Q: The target is methylated-DNA--[protein]-cysteine S-methyltransferase, and the binder is an antibody Fv. What are the two sequences?

A: Residues are numbered sequentially along each chain as shown.
Target: MGDFISKVLKIVKKIPKGKTTTYKKIAIKLGNPNLARAVGNALNKNPNPIKIPCHRVVRSNGFAGGYVSGTTRKIYLLKKEGIEFEGEKILNCVVSNV
Starting design, heavy then light: VH: QVQLVQSGAEVKKPGSSVKVSCKASGGSIDDNGISWVRQAPGQGLEWMGWIESDVGKINYAQKFQGRVIITADESSNTAYMELNSLKSEDTAVYYCAKMEDDDSDKYYDNTPIGFAIWGQGTMVTVSS VL: DIVLTQTPLSLPVSLGDQASISCRSSQSLVDGNGNTYLHWYLQKPGQSPKLLIYKASNRYSGVPDRFSGSGSGTDFTLKISRVEAEDLGVYFCSQNLQGPHVTFGAGTKLELK

The predicted pose of the binder on its target:
């Protein structure tokens, strides 16, 4: 359903540069903690990854997670925004409220 | 390992209120939130409601809407359930419970599994 | 609300028997991503419930492999291959498809003949 995808992308559009949120926090914001995978699927359908920064949505365990252009590209984008990593795991978590 | 410790047993009169506490240790009350579940003597389990205070979400079962107030205090890592206008049929053991995550999906975030973590239960007896 | 119907409500056994408990849901418990939100608990006398099986078929940590769960959609089964004394108690299924909302089955009491 396009309404769910639109709601997810609207939340993600507001995440500031240098901050992240998690698939689970978005799912809870949308009313159902079970929706974390559905949130991830919705982000994979993002028509404009540059304008809508889905790379800023990470896993609750601090790992970067998936991205339309691959996890390596996601980590690169987050590093350019000032987020520190040890391997694929965020070292200093800077979480945006949703 | 997350642990949930509840306040002690209570005896109440009809028409009064009870407030049961649930303190978490070894983890945050915000991770997957806290549910309240009750069990009348010899009966099954009944979900009452849930809170996740970090995101600011609360849900109540319709049966308890208007009589139950679920709150959380993040600074003390404690959730509370208050049940008002008590009746004899509210005599039950009241549990707080917390779901754990299924970390089988490495690409997306975890999703909750069932209630892996339970408080010890609080017996509330409502009698004249 | 999603209704869970457990059968039987009482299951008398001898130690060493195989036991089988059914849970049927009023609607499918599978989401669009293939996750099944059906879980099983054991509550021993005087204790809090303990999670046994999550998402229909996954044994929770520390649960002996004589417990197995199966099923999909609306029909689910918990099996115990050889009942031991420590397995006696009440078994509940639960669902959280529409989480955070949860509903439980009425319970199945596993007891000695």
């Amino acid at each position: 359903m396009g309404d769910f995808i639109s709601k997810v992308l609207k939340i993600v559009k507001k995440i500031p540069k240098g901050k992240t949120t998690t698939y689970k926090k978005i799912a809870i914001k949308l009313g159902n903690p079970n929706l974390a995978r559905a949130v991830g699927n919705a982000l994979n359908k993002n028509p404009n990854p540059i304008k809508i920064p889905c790379h800023r949505v990470v896993r609750s365990n601090g790992f970067a997670g998936g991205y339309v252009s691959g996890t390596t590209r996601k980590i690169y984008l987050l590093k350019k925004e000032g987020i520190e990593f040890e391997g694929e795991k965020i070292l200093n978590c800077v979480v945006s409220n949703v | 390992q997350v642990q949930l410790v509840q306040s002690g047993a209570e005896v109440k009169k009809p028409g009064s209120s009870v407030k049961v506490s649930c303190k978490a240790s070894g983890g945050s009350i915000d991770d997957n939130g806290i549910s309240w579940v009750r069990q009348a003597p010899g009966q099954g389990l009944e979900w009452m409601g849930w809170i996740e205070s970090d995101v600011g979400k609360i849900n109540y079962a319709q049966k308890f809407q208007g009589r139950v107030i679920i709150t959380a205090d993040e600074s003390s890592n404690t959730a509370y359930m208050e049940l008002n206008s008590l009746k004899s049929e509210d005599t039950a053991v009241y549990y707080c419970a917390k779901m754990e995550d299924d970390d089988s999906d490495k690409y997306y975030d975890n999703t909750p599994i069932g209630f892996a973590i339970w408080g010890q239960g609080t017996m509330v007896t409502v009698s004249s | 609300d999603i209704v869970l119907t457990q059968t039987p409500l009482s299951l008398p056994v001898s130690l060493g028997d195989q036991a089988s408990i059914s849970c049927r849901s009023s609607q499918s418990l599978v989401d669009g991503n293939g996750n099944t939100y059906l879980h099983w608990y054991l509550q021993k006398p005087g204790q809090s419930p303990k999670l046994l099986i999550y998402k229909a078929s996954n044994r929770y940590s520390g649960v002996p492999d004589r417990f197995s769960g199966s099923g999909s959609g609306t029909d689910f089964t918990l099996k115990i291959s050889r009942v031991e004394a420590e397995d006696l108690g009440v078994y509940f299924c639960s669902q959280n498809l529409q989480g955070p909302h949860v509903t439980f089955g009425a319970g199945t009491k596993l007891e000695l003949k």
Structures and outcomes alike are a prediction model's view of the interface, not laboratory measurements.

Q: The first step combines heavy P112K + light N35D + light Y37R. In the starting design, heavy P112 (CDR-H3) rests against the target's P33, and light Y37 (CDR-L1) lies against the target's N34. Light N35, also in CDR-L1, only grazes the target's R37. What happens?

A: The modelled interaction gets much weaker, so the starting design stays the best design so far. The model finds no dependable placement for the new side chains. One likely factor is the loss of light Y37's aromatic surface beside N34, but the three changes can't be separated here.

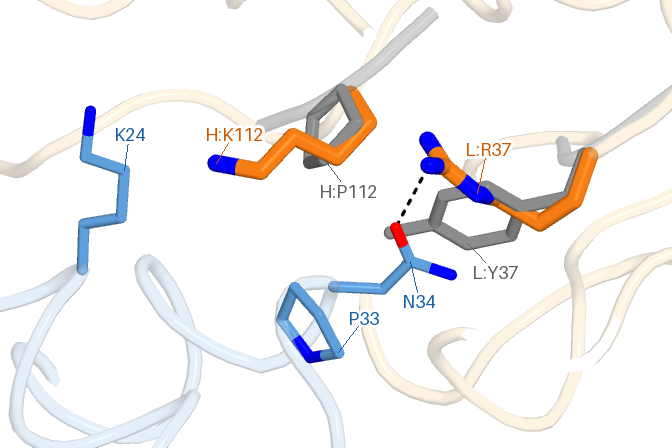
Heavy P112K and light Y37R, with the old side chains in gray, the new ones in orange and the target's K24, P33 and N34 in blue. These views use one predicted model apiece and draw its polar contacts as dashes; the discussion ignores those that don't recur across predictions.

Q: Next come three neighbors in CDR-H3: heavy Y107S + Y108E + D109Y. Y107 meets the target's G66 and Y67, partly through its own backbone. Y108 covers the target's Y23, R37 and G40 and hydrogen-bonds to N44. The side chain of D109 hydrogen-bonds to S60 and to the backbone of K24. How does this step fare?

A: It is predicted to be very harmful, and none of it is kept. No trustworthy new contacts emerge. Tyrosine at 109 has no negative charge to offer near the target's K24 and R59, which may be part of the problem, though the step doesn't isolate it.

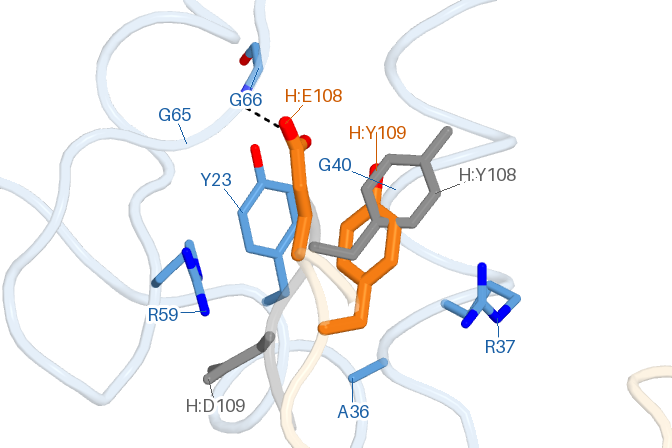
Heavy Y108E and D109Y, shown with the target's Y23, A36, R37, G40, R59, G65 and G66.

Q: Now heavy K57W + heavy Y108D + light G99Y. Heavy K57 (CDR-H2) lies along the target's I28 and K29, Y108 has the contacts just described, and light G99 (CDR-L3) sits loosely near the target's G31 to N34. Does the trio help?

A: No. The prediction is a large loss, and the best design so far is unchanged. The new side chains have no reliable modelled position. Aspartate is too small to replace tyrosine's broad aromatic face at 108, a plausible contributor among the three.

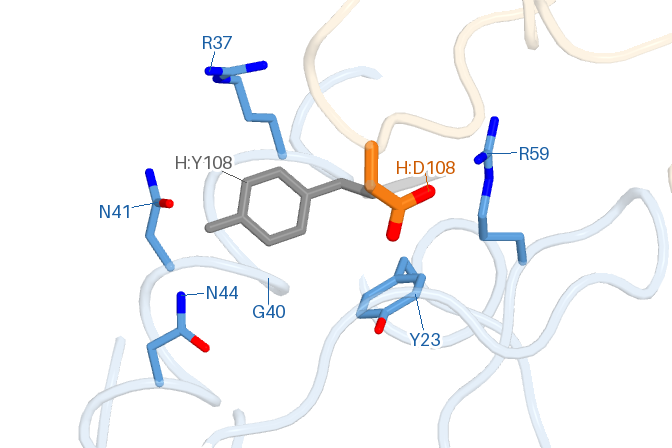
Heavy Y108D, shown with the target's Y23, R37, G40, N41, N44 and R59.

Q: What if only that position changes, with heavy Y108S? The tyrosine still covers Y23, R37 and G40 on the target and reaches N44.

A: The modelled interaction gets weaker, plainly though not drastically, and Y108 stays. Serine's placement is uncertain. As a single change, this does point to the position itself: serine is probably too small to cover the same surface.

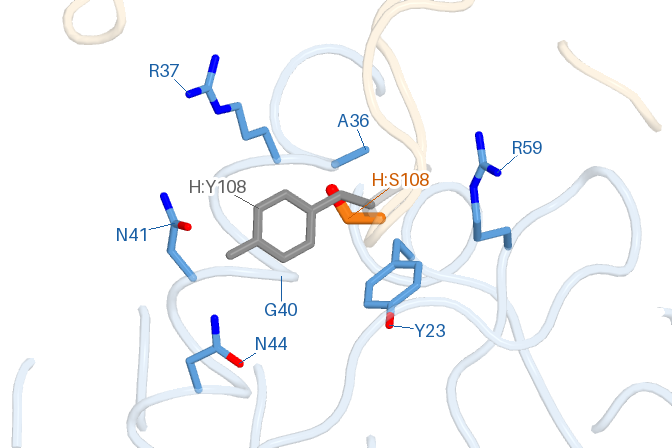
Heavy Y108S, shown with the target's Y23, A36, R37, G40, N41, N44 and R59.

Q: This step is heavy T111F + light N33D + light Q98G. Heavy T111 (CDR-H3) touches the target's N34, light N33 (CDR-L1) rests on R37, and light Q98 (CDR-L3) merely comes near N32. What is the result?

A: A large predicted loss, so all three changes are dropped. The new side chains can't be placed with confidence. The contacts don't reveal which change is responsible; an acid near the target's R37 might even have been expected to suit it.

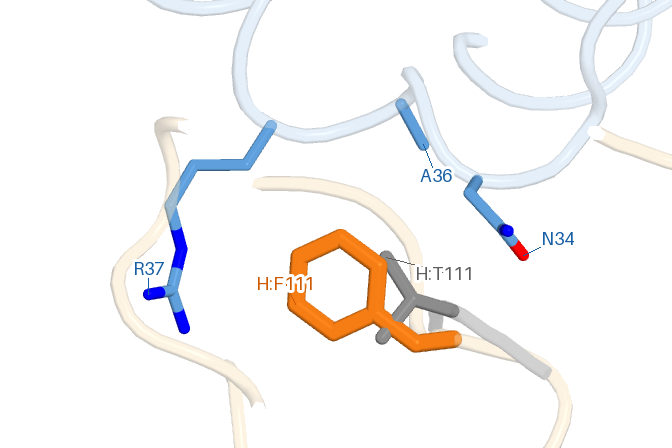
Heavy T111F, shown with the target's N34, A36 and R37.

Q: Consider heavy D109N alone, a swap of nearly equal size. The aspartate touches the target's Y23, K24, R59 and S60, with side-chain hydrogen bonds to S60 and to the backbone of K24. Is asparagine an adequate stand-in?

A: It is predicted to be strongly harmful, and D109 remains. The model settles on no firm position for N109. Since size hardly changes, the likely reason is the lost negative charge, which sits close to the positive K24 and R59.

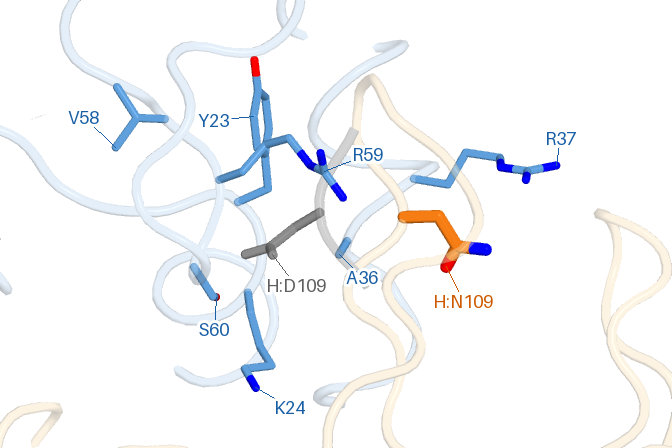
Heavy D109N, shown with the target's Y23, K24, A36, R37, V58, R59 and S60.

Q: On the light chain, Y37K is tried by itself. Y37 lies against the target's N34. Can lysine do that job?

A: Not according to the model: the interaction gets weaker, and Y37 is retained. Lysine's new position is unclear. It lacks an aromatic ring to lay against N34, which probably explains at least part of the loss.

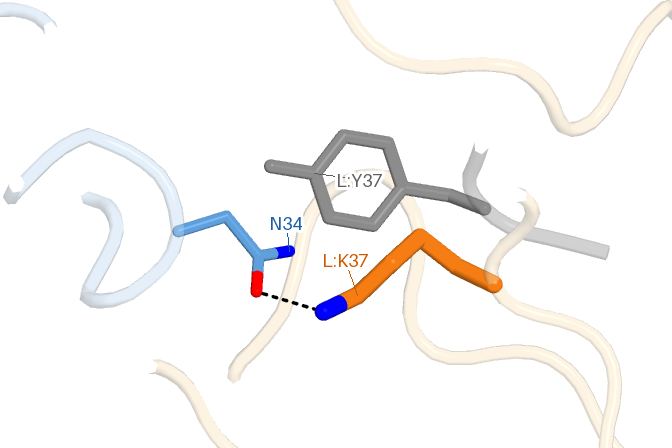
Light Y37K, shown with the target's N34.

Q: Then light L97G, in CDR-L3. The backbone of L97 hydrogen-bonds to the target's N34. What does removing the side chain do?

A: It is predicted to be harmless, with the interaction about as strong as before. The best design so far keeps L97. G97 stays near N34 but loses the modelled hydrogen bond, so neither that bond nor the leucine side chain seems to matter much.

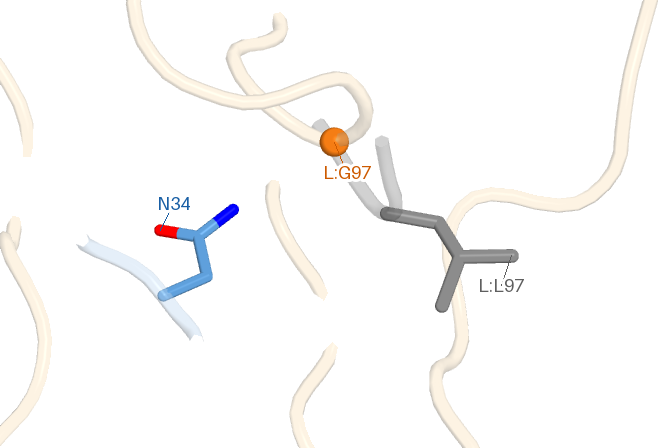
Light L97G, shown with the target's N34.

Q: The next change is heavy E52Y, in CDR-H2, where the glutamate rests on the target's I28. What does tyrosine do there?

A: The modelled interaction gets stronger, and E52Y is carried forward in the new best design so far. Y52 covers both K25 and I28, while heavy D103 loses its salt bridge with the target's R59. The larger aromatic surface probably outweighs that loss.

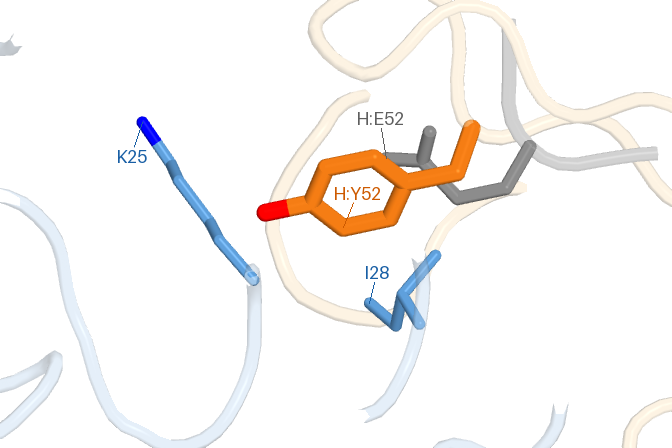
Heavy E52Y, shown with the target's K25 and I28.

Q: With Y52 in place, this step makes heavy D54N + heavy Y108F + light G99V. Heavy D54 (CDR-H2) forms a salt bridge with the target's K25. Y108 now also hydrogen-bonds to the backbone of G40, besides N44, and light G99 still hovers near G31 to N34. How does it turn out?

A: The prediction is much weaker binding, and the three changes are discarded. No confident contacts replace the old ones. Asparagine cannot supply D54's charge, and phenylalanine lacks the hydroxyl of Y108; either could contribute, but the step doesn't separate them.

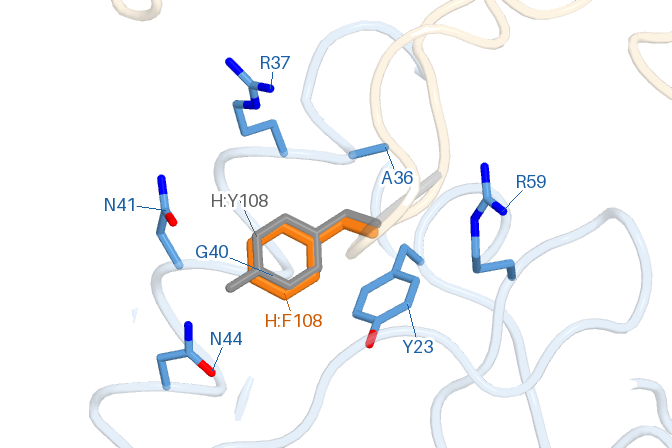
Heavy Y108F, shown with the target's Y23, A36, R37, G40, N41, N44 and R59.

Q: Heavy Y108W keeps an aromatic ring at 108 and enlarges it. The tyrosine's partners are still Y23, R37, G40 and N44. Is bigger better?

A: On its own it makes essentially no predicted difference, so Y108 stays. W108 keeps the contacts with Y23, R37 and G40, spreads over N44 and G66, and hydrogen-bonds to N41. Heavy D109, however, loses its contact with K24 and a hydrogen bond to the backbone of Y23. Those gains and losses may cancel.

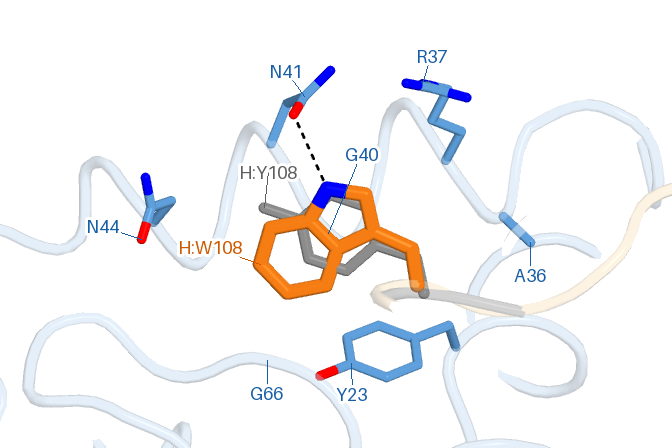
Heavy Y108W, shown with the target's Y23, A36, R37, G40, N41, N44 and G66.

Q: Here the same tryptophan comes with two other CDR-H3 changes: heavy E100G + Y108W + T111L. E100 has no steady contact with the target, and T111 touches N34. What does the combination do?

A: It is predicted to be helpful, and all three changes join the best design so far. W108 makes the same contacts as before, while L111 reaches N34, A36 and R37. Heavy D103 regains its salt bridge with R59. Leucine's extra greasy surface is a plausible source of the gain, but E100G or the combination could also matter.

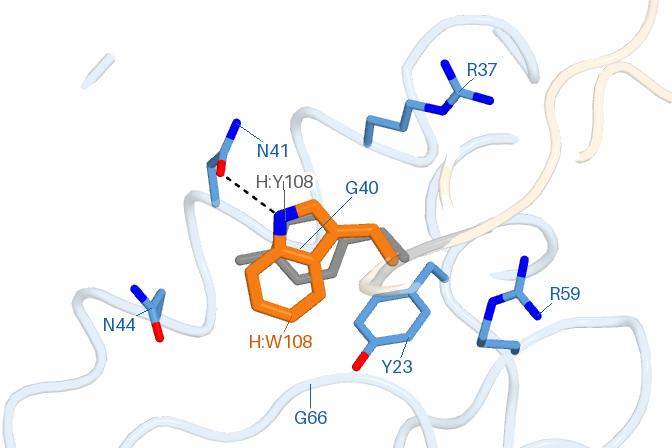
Heavy Y108W, shown with the target's Y23, R37, G40, N41, N44, R59 and G66.

Q: What about restoring three original residues while keeping G100: heavy Y52E + W108Y + L111T? Y52 covers K25 and I28, W108 spans Y23 to G66, and L111 touches N34, A36 and R37.

A: The modelled interaction gets much weaker, so Y52, W108 and L111 all stay. E52 gains a salt bridge with K25, yet Y108 no longer covers R37 and T111 touches only N34. The reduced contact surface probably costs more than the new charge pair returns.

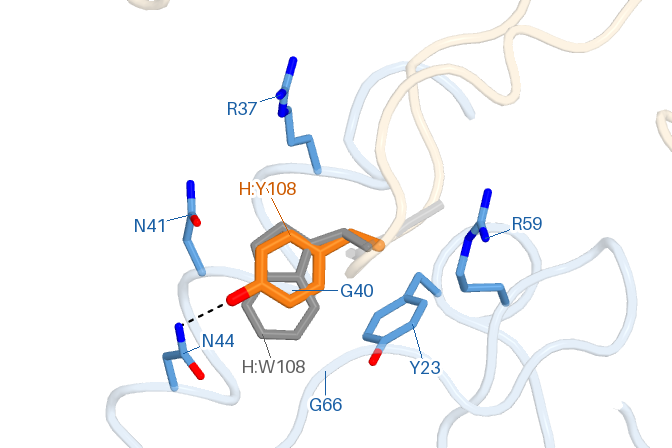
Heavy W108Y, shown with the target's Y23, R37, G40, N41, N44, R59 and G66.

Q: Now heavy W50F + D54S + K106R. W50 (CDR-H2) rests on I28, D54 pairs with K25, and the backbone of K106 (CDR-H3) hydrogen-bonds to R59. What follows?

A: A plain predicted loss, and none of the three is kept. F50 has only slight contact with I28, S54 sits loosely near K25 and N97, and R106 loses the hydrogen bond to R59. Serine has no charge to pair with K25, a likely but not isolated cause.

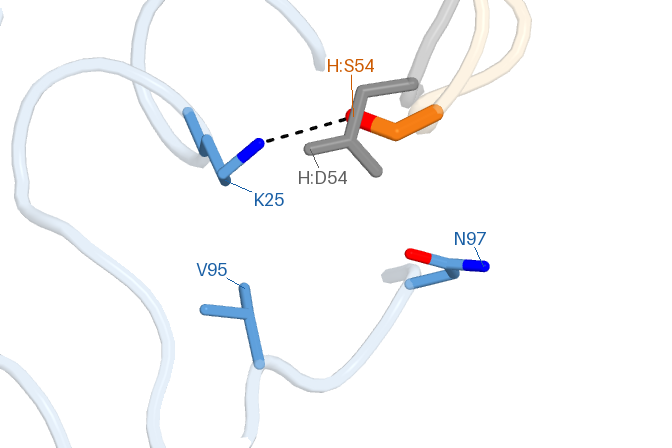
Heavy D54S, shown with the target's K25, V95 and N97.

Q: This step spans both chains: heavy Y107T + light Y37W + light L97Y. Heavy Y107 shares a backbone-to-backbone hydrogen bond with G66, and its side chain reaches the backbone of Y67. Light Y37 lies on N34, and L97 offers N34 its backbone. Does it help?

A: Yes, the modelled interaction gets stronger, and all three changes are carried forward. T107 keeps the backbone bond to G66, W37 still covers N34, and Y97 sits loosely by N32 and N34. Heavy D102 gains a salt bridge with R37. Tryptophan's larger aromatic surface may help, but the contacts don't show which change matters most.

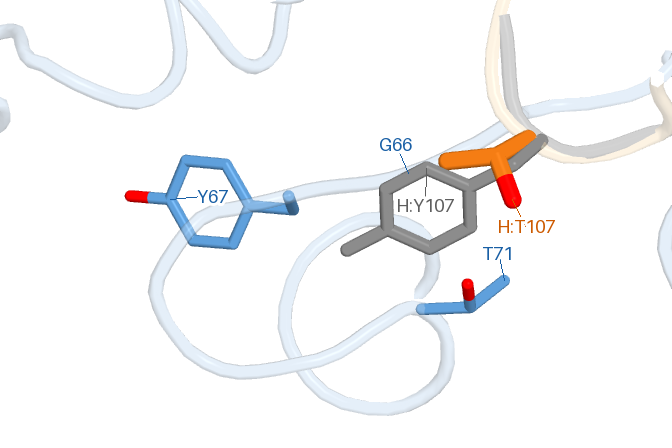
Heavy Y107T, shown with the target's G66, Y67 and T71.

Q: Which design is the overall best?

A: The one from that step. It carries heavy E52Y, E100G, Y107T, Y108W and T111L, plus light Y37W and L97Y. It is predicted to bind far better than the starting design, with moderate confidence in the modelled interface.
Final design, heavy then light: VH: QVQLVQSGAEVKKPGSSVKVSCKASGGSIDDNGISWVRQAPGQGLEWMGWIYSDVGKINYAQKFQGRVIITADESSNTAYMELNSLKSEDTAVYYCAKMGDDDSDKTWDNLPIGFAIWGQGTMVTVSS VL: DIVLTQTPLSLPVSLGDQASISCRSSQSLVDGNGNTWLHWYLQKPGQSPKLLIYKASNRYSGVPDRFSGSGSGTDFTLKISRVEAEDLGVYFCSQNYQGPHVTFGAGTKLELK

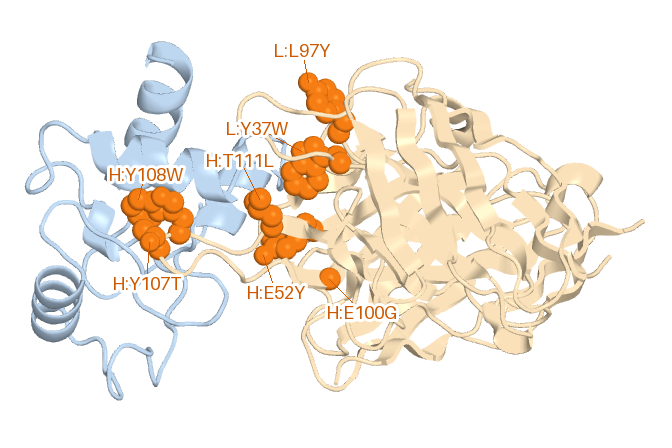
The whole final complex, with the target in pale blue, the binder in pale orange and the side chains that differ from the start as orange spheres.

Q: So what does this target want from a binder?

A: The predictions favor negative charge facing its basic residues, K24, K25, R37 and R59, and broad side chains over the surfaces between them. Heavy D109 is the clearest case, since even asparagine alone is strongly harmful. Heavy D54 also looks worth keeping beside K25, though both replacements came in mixed steps.

At heavy 108, the predictions favor a large aromatic that can also hydrogen-bond. Tyrosine and tryptophan are about equal when swapped alone, and serine is worse; aspartate, glutamate and phenylalanine appear only in losing combinations. At heavy 52, tyrosine over K25 and I28 beats glutamate. Leucine at heavy 111 looks promising and phenylalanine doubtful, but neither is tested alone.

On the light chain, position 37 favors an aromatic against N34: lysine is harmful alone, and arginine fails in a mixed step. Position 97 seems tolerant. At heavy 107, threonine is acceptable in a helpful combination, perhaps because the backbone bond to G66 survives.

What to avoid, then, is removing the acids at heavy 109 and 54, shrinking heavy 108, or putting a positive charge at light 37. One open question is light K55, which sits close to the target's R37 with the same charge and is never changed here.